Shaping a small binder against RsfS

The surface our binder covers on RsfS, a ribosomal silencing factor from a Spirochaetales bacterium, is made of strands, loops and a helical edge. It carries tryptophans, tyrosines and leucines alongside charged residues.

Here is the target: MEDTSDKQQQTETNEALVQSLGVYLRDLKAKDVVVLDVRNQCSWSDWFVLATYNSQGHLRGIIDELDVWAVAQDVRLGRPKKKQVNEWMLIDWDNIVIHLFSEKARAYYELEKLWFNAPASVYTLSS

And here is the starting design, a helical minibinder of 94 residues: GLEETREKLLEVLKDFLEDGEESGDRVFGPSDMSKIMVHAVKYKKELEKEGKYEYADKIERFMEELEEIPPDEESFDEVEEAVEELIELVEEEQ

Co-folded model of the target and the binder:
Amino acid sequence: MEDTSDKQQQTETNEALVQSLGVYLRDLKAKDVVVLDVRNQCSWSDWFVLATYNSQGHLRGIIDELDVWAVAQDVRLGRPKKKQVNEWMLIDWDNIVIHLFSEKARAYYELEKLWFNAPASVYTLSS
Amino acid sequence: GLEETREKLLEVLKDFLEDGEESGDRVFGPSDMSKIMVHAVKYKKELEKEGKYEYADKIERFMEELEEIPPDEESFDEVEEAVEELIELVEEEQ
């Protein structure tokens, strides 16, 4: 059985990290940034972070910044799996999955509806 | 429509199987699950719109089964088997 202290520390670290990711993506000008707490909604991840990019150049910039940021954290993230299909980029750190969509893909996939019961935190600029 | 969502789901499922063979990465992770689940849900909704409730129910049951498989290396063969069964189900619906 896992030590309760270790599990609590891991959970707090990941929660703080995902909140900073939401702020970070917002500050990188991603649109519709949403953090979903899926700990009670699925068995294979804890957090989904959703954001919309406005161009391939913007997506590239976001990915580059996230790579630098993740190395600087050097906690539990390690090297993520990255996979892109149909203008939907996933950056997978197991317990935290970042979903980056073009505006078209965001509307098509409607990922938030699949986990609409998950608590959500929204990060938007000037509104 | 139904045909489009079917083909997209098949593409995702087959790509998953191919990636496992090529990369040697034998872990079914959250990104794999996310793609499969999202496309399966969209296909299920189209099946319901067309009145194909028997197939829609089968898709739902496979999604539930897949979510219950532990995300570890020891369970990867079980995931592959489930994915192969889902491909067969989707292809039968034609």

Every structure and binding outcome we will discuss comes from computational prediction, not measurement.

The binder's second helix lies across the target's W44, W88, L90 and Y109, with the first and third helices contributing on either side. Replacements are always in the binder, and each mutant is compared with the working design, the best one so far.

We begin with D19E, and predicted binding is essentially unchanged. Aspartate and the longer glutamate both form a salt bridge from the first helix to the target's K83. Elsewhere, the binder's H39 loses a hydrogen bond while its K42 gains packing. We keep aspartate.

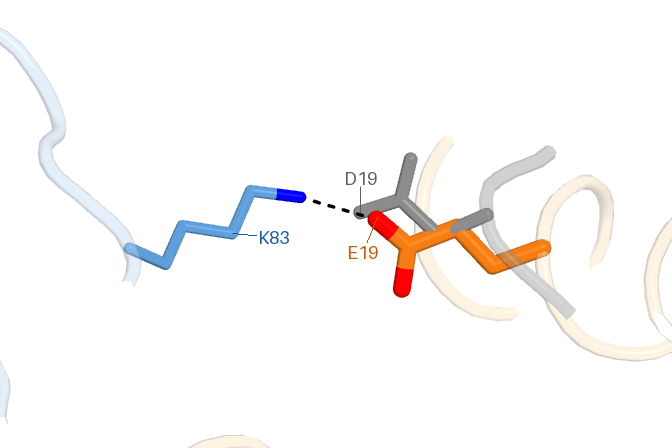
D19E beside the target's K83, with the old side chain in gray, the new one in orange and target residues in blue. Throughout, dashed lines are the polar contacts of just the one model drawn; some don't hold up in repeat predictions, and the text doesn't count them.

K8A, on the same helix, ranks worse. Lysine's long chain packs against the target's Y108, which a methyl group would struggle to reach. That explanation is tentative, because the alanine cannot be placed reliably in the model.

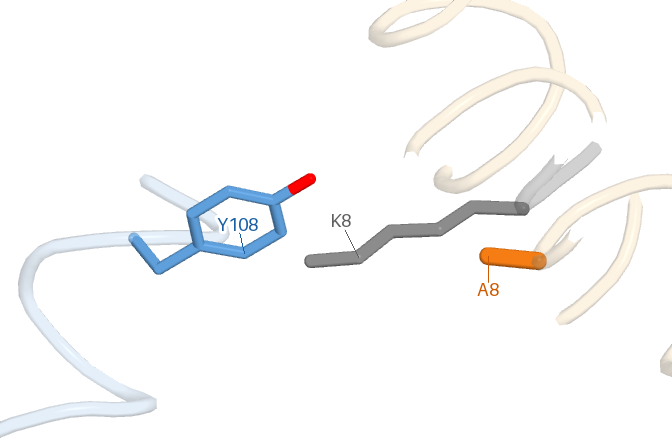
K8A with the target's Y108.

With K35A, we get a large predicted gain. This second-helix lysine packs against the target's K83, W88 and L90, bringing two positive charges close together. Alanine keeps only the K83 contact, and relief from repulsion and crowding probably outweighs the lost packing. The binder's V12 also picks up the target's V85, and its S34 hydrogen bonds to W44. This becomes the working design.

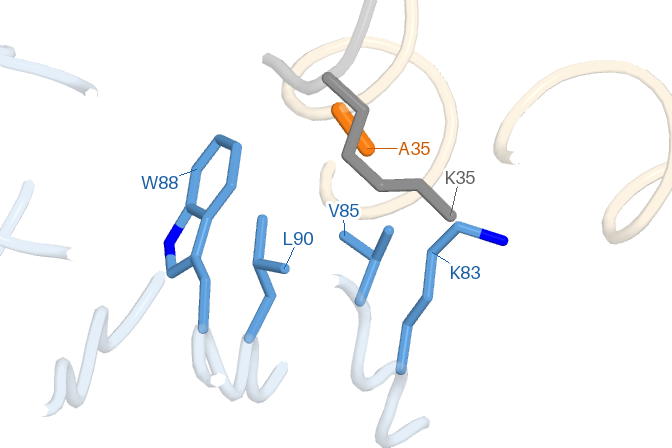
K35A among the target's K83, V85, W88 and L90.

Moving to the third helix, E67N is predicted to bind far worse. Glutamate hydrogen bonds to the target's S43 and packs on S43 and W44. Asparagine still bonds to that loop, but no longer packs on either residue, and the binder's S34 and M37 lose their hydrogen bond and packing, respectively, with W44. Glutamate may help organize this corner.

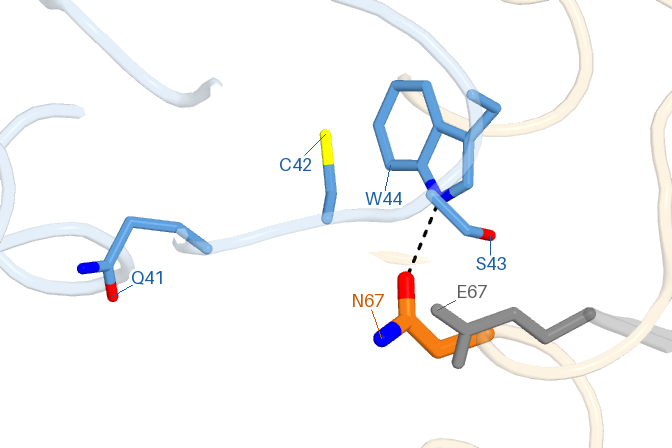
E67N beside the target's Q41, C42, S43 and W44.

The mutant E4K/D32S/M37N ranks much worse. Serine gives up aspartate's salt bridges to the target's K81 and K83, and polar asparagine gives up methionine's packing on W44. Position 4 loses only a glancing contact with the target's Y108. Either of the first two losses could matter, and we cannot separate them.

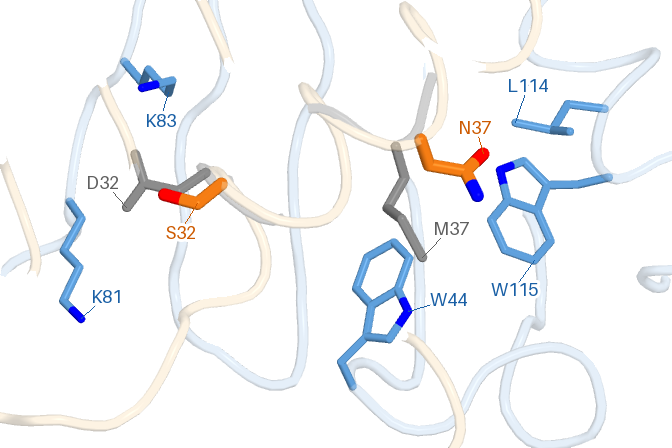
D32S and M37N with the target's W44, K81, K83, L114 and W115.

For E4T/M33I/S34V, predicted binding is weaker. Threonine makes no lasting contact, and isoleucine packs on the target's W44 as methionine does. Valine reaches the target's W44, F48, W88 and H99, but has no hydroxyl to keep serine's hydrogen bond to W44. The extra packing evidently does not rescue this combination.

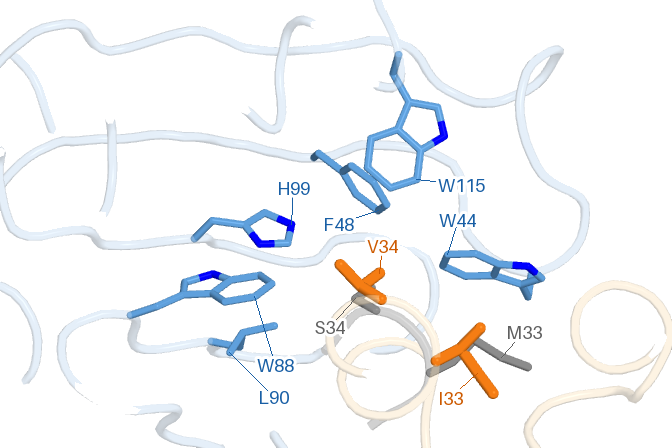
S34V and M33I near the target's W44, F48, W88 and H99.

E4Q/K45R/E67I brings a large predicted loss. The binder sits in a different pose altogether. Its arginine, replacing a lysine that grazes the target's L114, now forms a salt bridge with D94 and lies near the like-charged R76. Isoleucine leaves the target's S43 and W44 for W88, and glutamine has no stable partner. These contacts describe another arrangement, so they say little about each replacement.

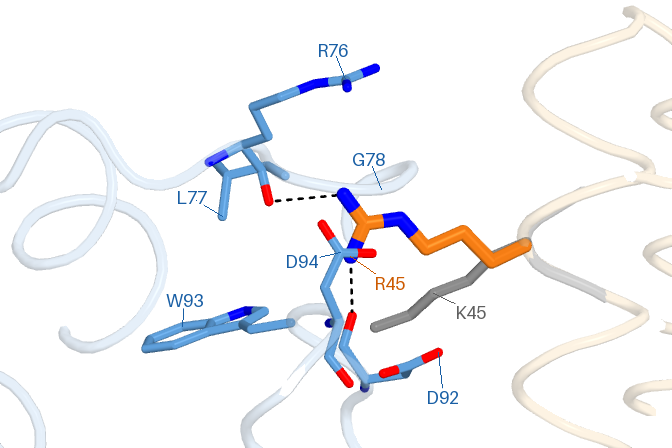
K45R near the target's R76, D92 and D94, with the old binder laid onto the new pose.

Next comes D19Q/S34N/V38I, far inferior by the score. Glutamine hydrogen bonds to the target's K83, and asparagine retains the bond to W44 while adding packing. The binder's V38, however, nestles among the target's W88, Y109, L111, L114 and W115, and isoleucine loses Y109 and W115. Larger side chains may fit this hydrophobic patch poorly.

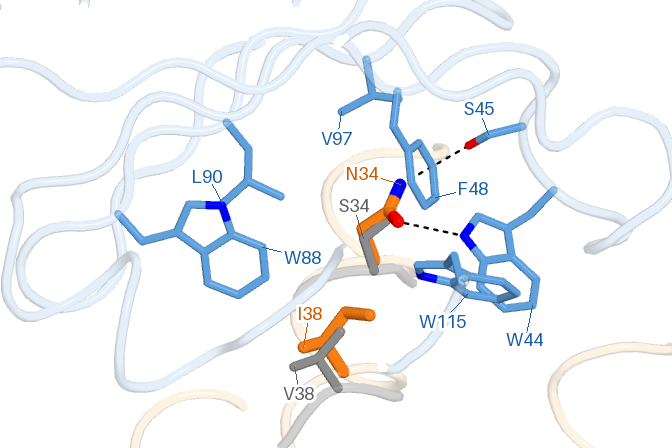
S34N and V38I near the target's W44, F48, W88 and W115.

F16V/D19N/V27I also ranks far worse. Positions 16 and 19, in the first helix, hardly engage the target before or after. In the following loop, position 27 loses its backbone hydrogen bond to the target's K81. Contacts with the target's Y108, W44 and W115 go too, suggesting a wider shift in how the binder sits.

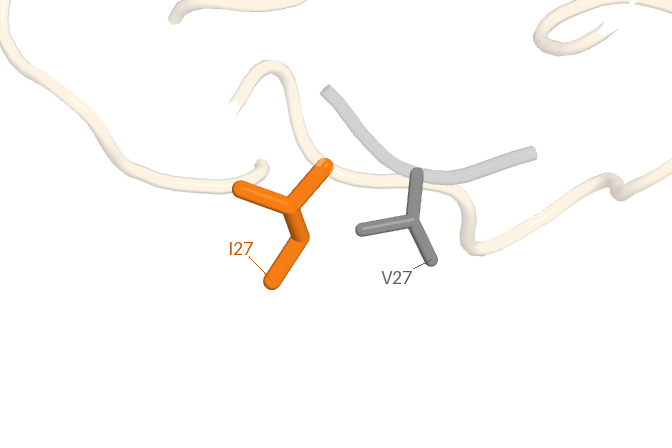
V27I, with no target residue close enough to be drawn.

A35V gives a predicted loss. Alanine packs only on the target's K83, whereas valine adds V85, W88 and L90. Valine has no charge, so repulsion cannot explain this result. Together with the original lysine, it suggests there is little room here, and branched valine is also less comfortable in a helix.

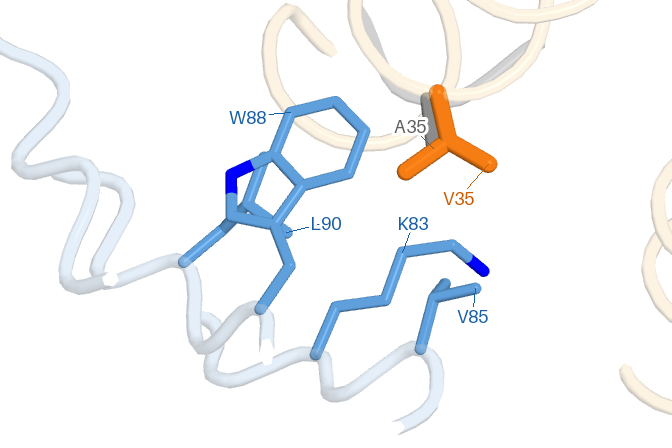
A35V among the target's K83, V85, W88 and L90.

One turn along, H39N is inferior by the score. Both side chains hydrogen bond to the target's Y109 and pack against it, but histidine's ring also covers V85 and W88. Losing that coverage is the likely cost in this setting.

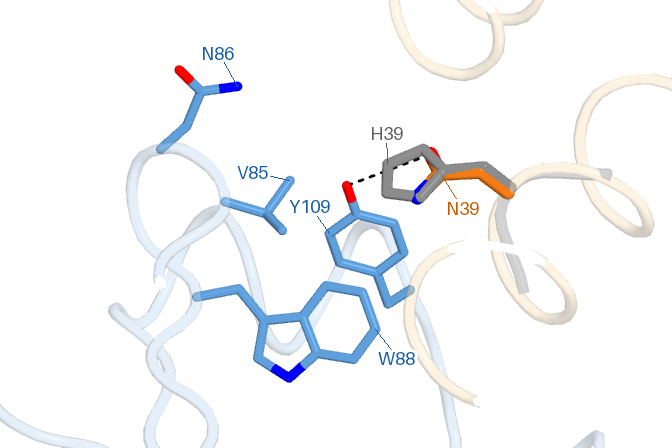
H39N with the target's V85, N86, W88 and Y109.

E11M/V38M/K42Q is predicted to bind worse. Position 11 stays marginal, and methionine at 38 retains all of valine's partners. Glutamine drops lysine's packing on the target's Y108 and moves its hydrogen bond from that residue's backbone to the backbone of Y109. The lost packing may contribute, though we cannot single it out.

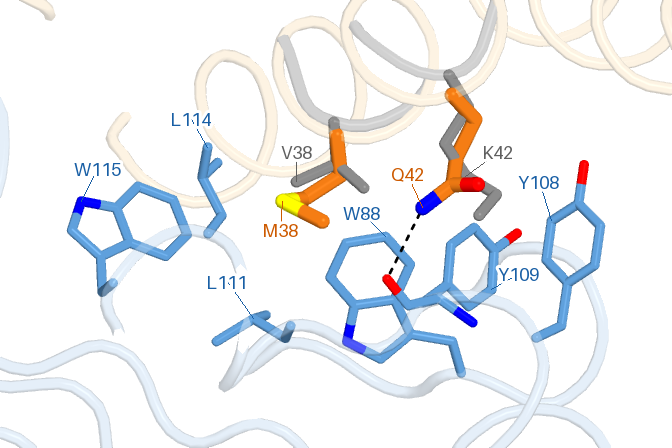
V38M and K42Q near the target's W88, Y108, Y109, L111, L114 and W115.

With E67R, predicted binding is much weaker. Arginine only skims the target's loop around S43 and W44, where glutamate bonds and packs, and the binder's S34 again loses its hydrogen bond to W44. Since neutral asparagine also fares badly, glutamate's particular reach and charge seem to suit this spot.

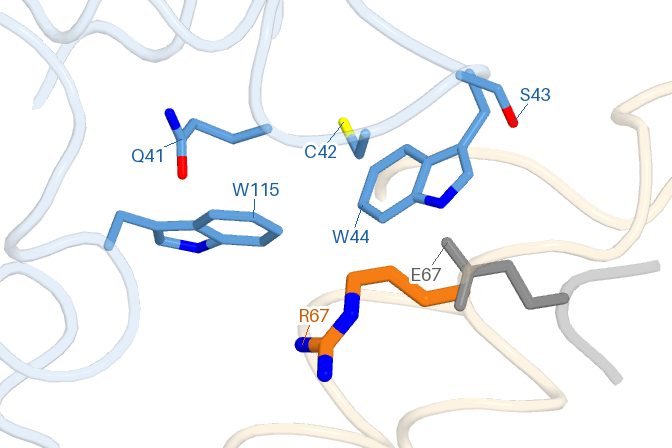
E67R near the target's Q41, C42, S43, W44 and W115.

V27W/P30Y/V38F introduces three aromatic side chains and ranks far worse. Tryptophan keeps the backbone bond to the target's K81 and adds packing on R79 through K81. Tyrosine trades proline's packing on the target's D92 for a backbone bond, and reaches W44 and D94. Phenylalanine, like isoleucine earlier, loses the target's Y109 and W115. Excess bulk is a plausible cause.

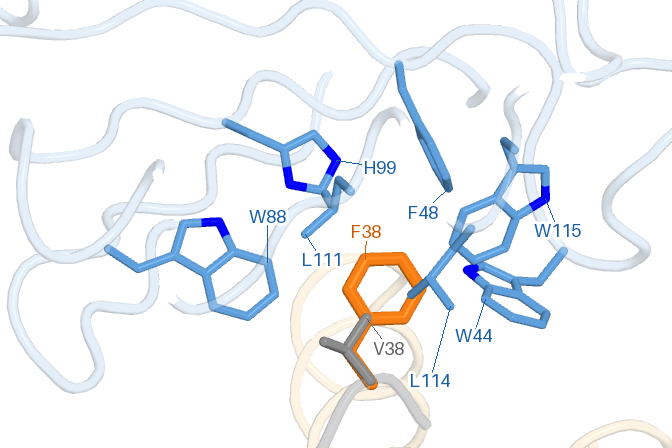
V38F near the target's W44, W88, L111, L114 and W115.

Now take D19Y/S34T/M37I, which is superior by the score. Threonine preserves serine's hydrogen bond to the target's W44 and adds packing on W88 and L90. Isoleucine maintains methionine's contact with W44, while position 19 swaps a faint contact with the target's K83 for one with K81. Threonine's pairing of hydroxyl and methyl is an appealing explanation, though it is not tested alone. All three carry forward.

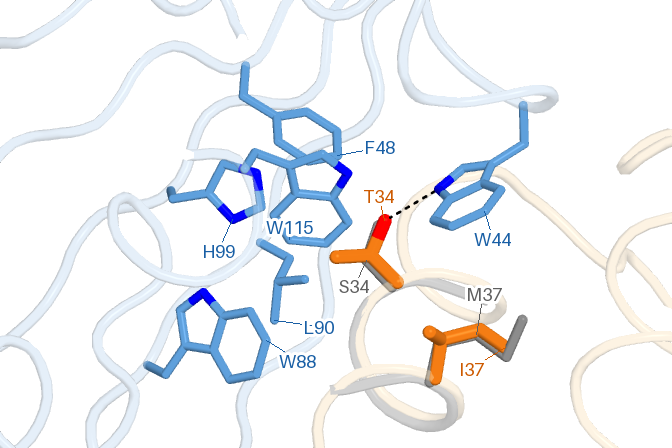
S34T and M37I near the target's W44, W88 and L90.

V27Y/H39N/K42V yields a predicted gain. Tyrosine keeps the backbone bond to the target's K81 and lays its ring against R79 and K81. Asparagine holds the target's Y109 but loses W88. Valine still packs on the target's Y108, without lysine's hydrogen bond or Y109 contact. Meanwhile the binder's E4 and T5 settle onto Y108, and its K8 gains a backbone bond to the target's N86. H39N ranks worse alone on the earlier design, so its companions may be offsetting a cost. All three join the working design.

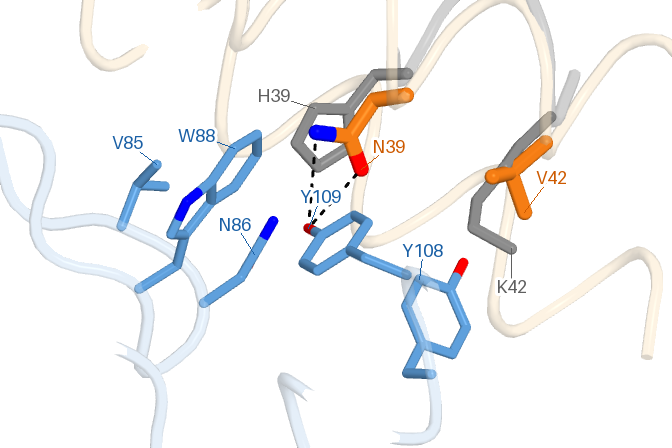
H39N and K42V with the target's V85, N86, W88, Y108 and Y109.

Y27Q ranks worse. Glutamine only brushes the target's K81, losing tyrosine's packing and backbone bond, and the new first-helix contacts with Y108 and N86 disappear. This single replacement suggests that the ring helps seat the binder, so tyrosine stays.

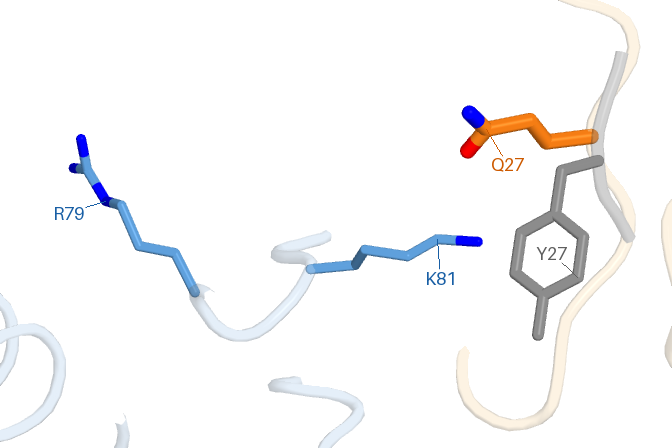
Y27Q with the target's R79 and K81.

The best design overall therefore carries D19Y/V27Y/S34T/K35A/M37I/H39N/K42V. It ranks far better than the start, and its interface is predicted with confidence.

Here is its sequence: GLEETREKLLEVLKDFLEYGEESGDRYFGPSDMTAIIVNAVVYKKELEKEGKYEYADKIERFMEELEEIPPDEESFDEVEEAVEELIELVEEEQ

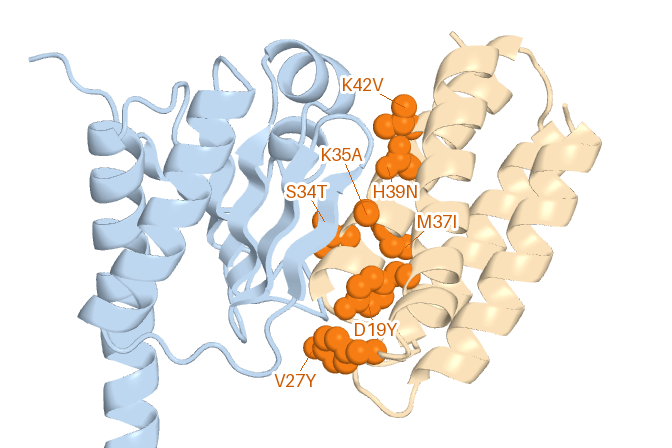
The final complex, with the target in pale blue, the binder in pale orange and side chains that differ from the start as orange spheres.

So what does this target want? The predictions favor a closely fitting second helix, with alanine at binder position 35 and valine at 38 against the hydrophobic patch around the target's W88. At the target's W44, they favor glutamate at 67 and, with less certainty, threonine at 34 and nonpolar side chains at 33 and 37. Position 39 hydrogen bonds to the target's Y109, while K8 and position 42 pack on Y108.

Along the target's basic stretch of R79, K81 and K83, the favored design offers tyrosine at 27 and acidic partners, including D32. The predictions argue against positive charge or extra bulk at 35, shortening K8 and replacing E67, and more tentatively against enlarging V38. Above all, they favor side chains that fit over side chains that merely touch more of the target.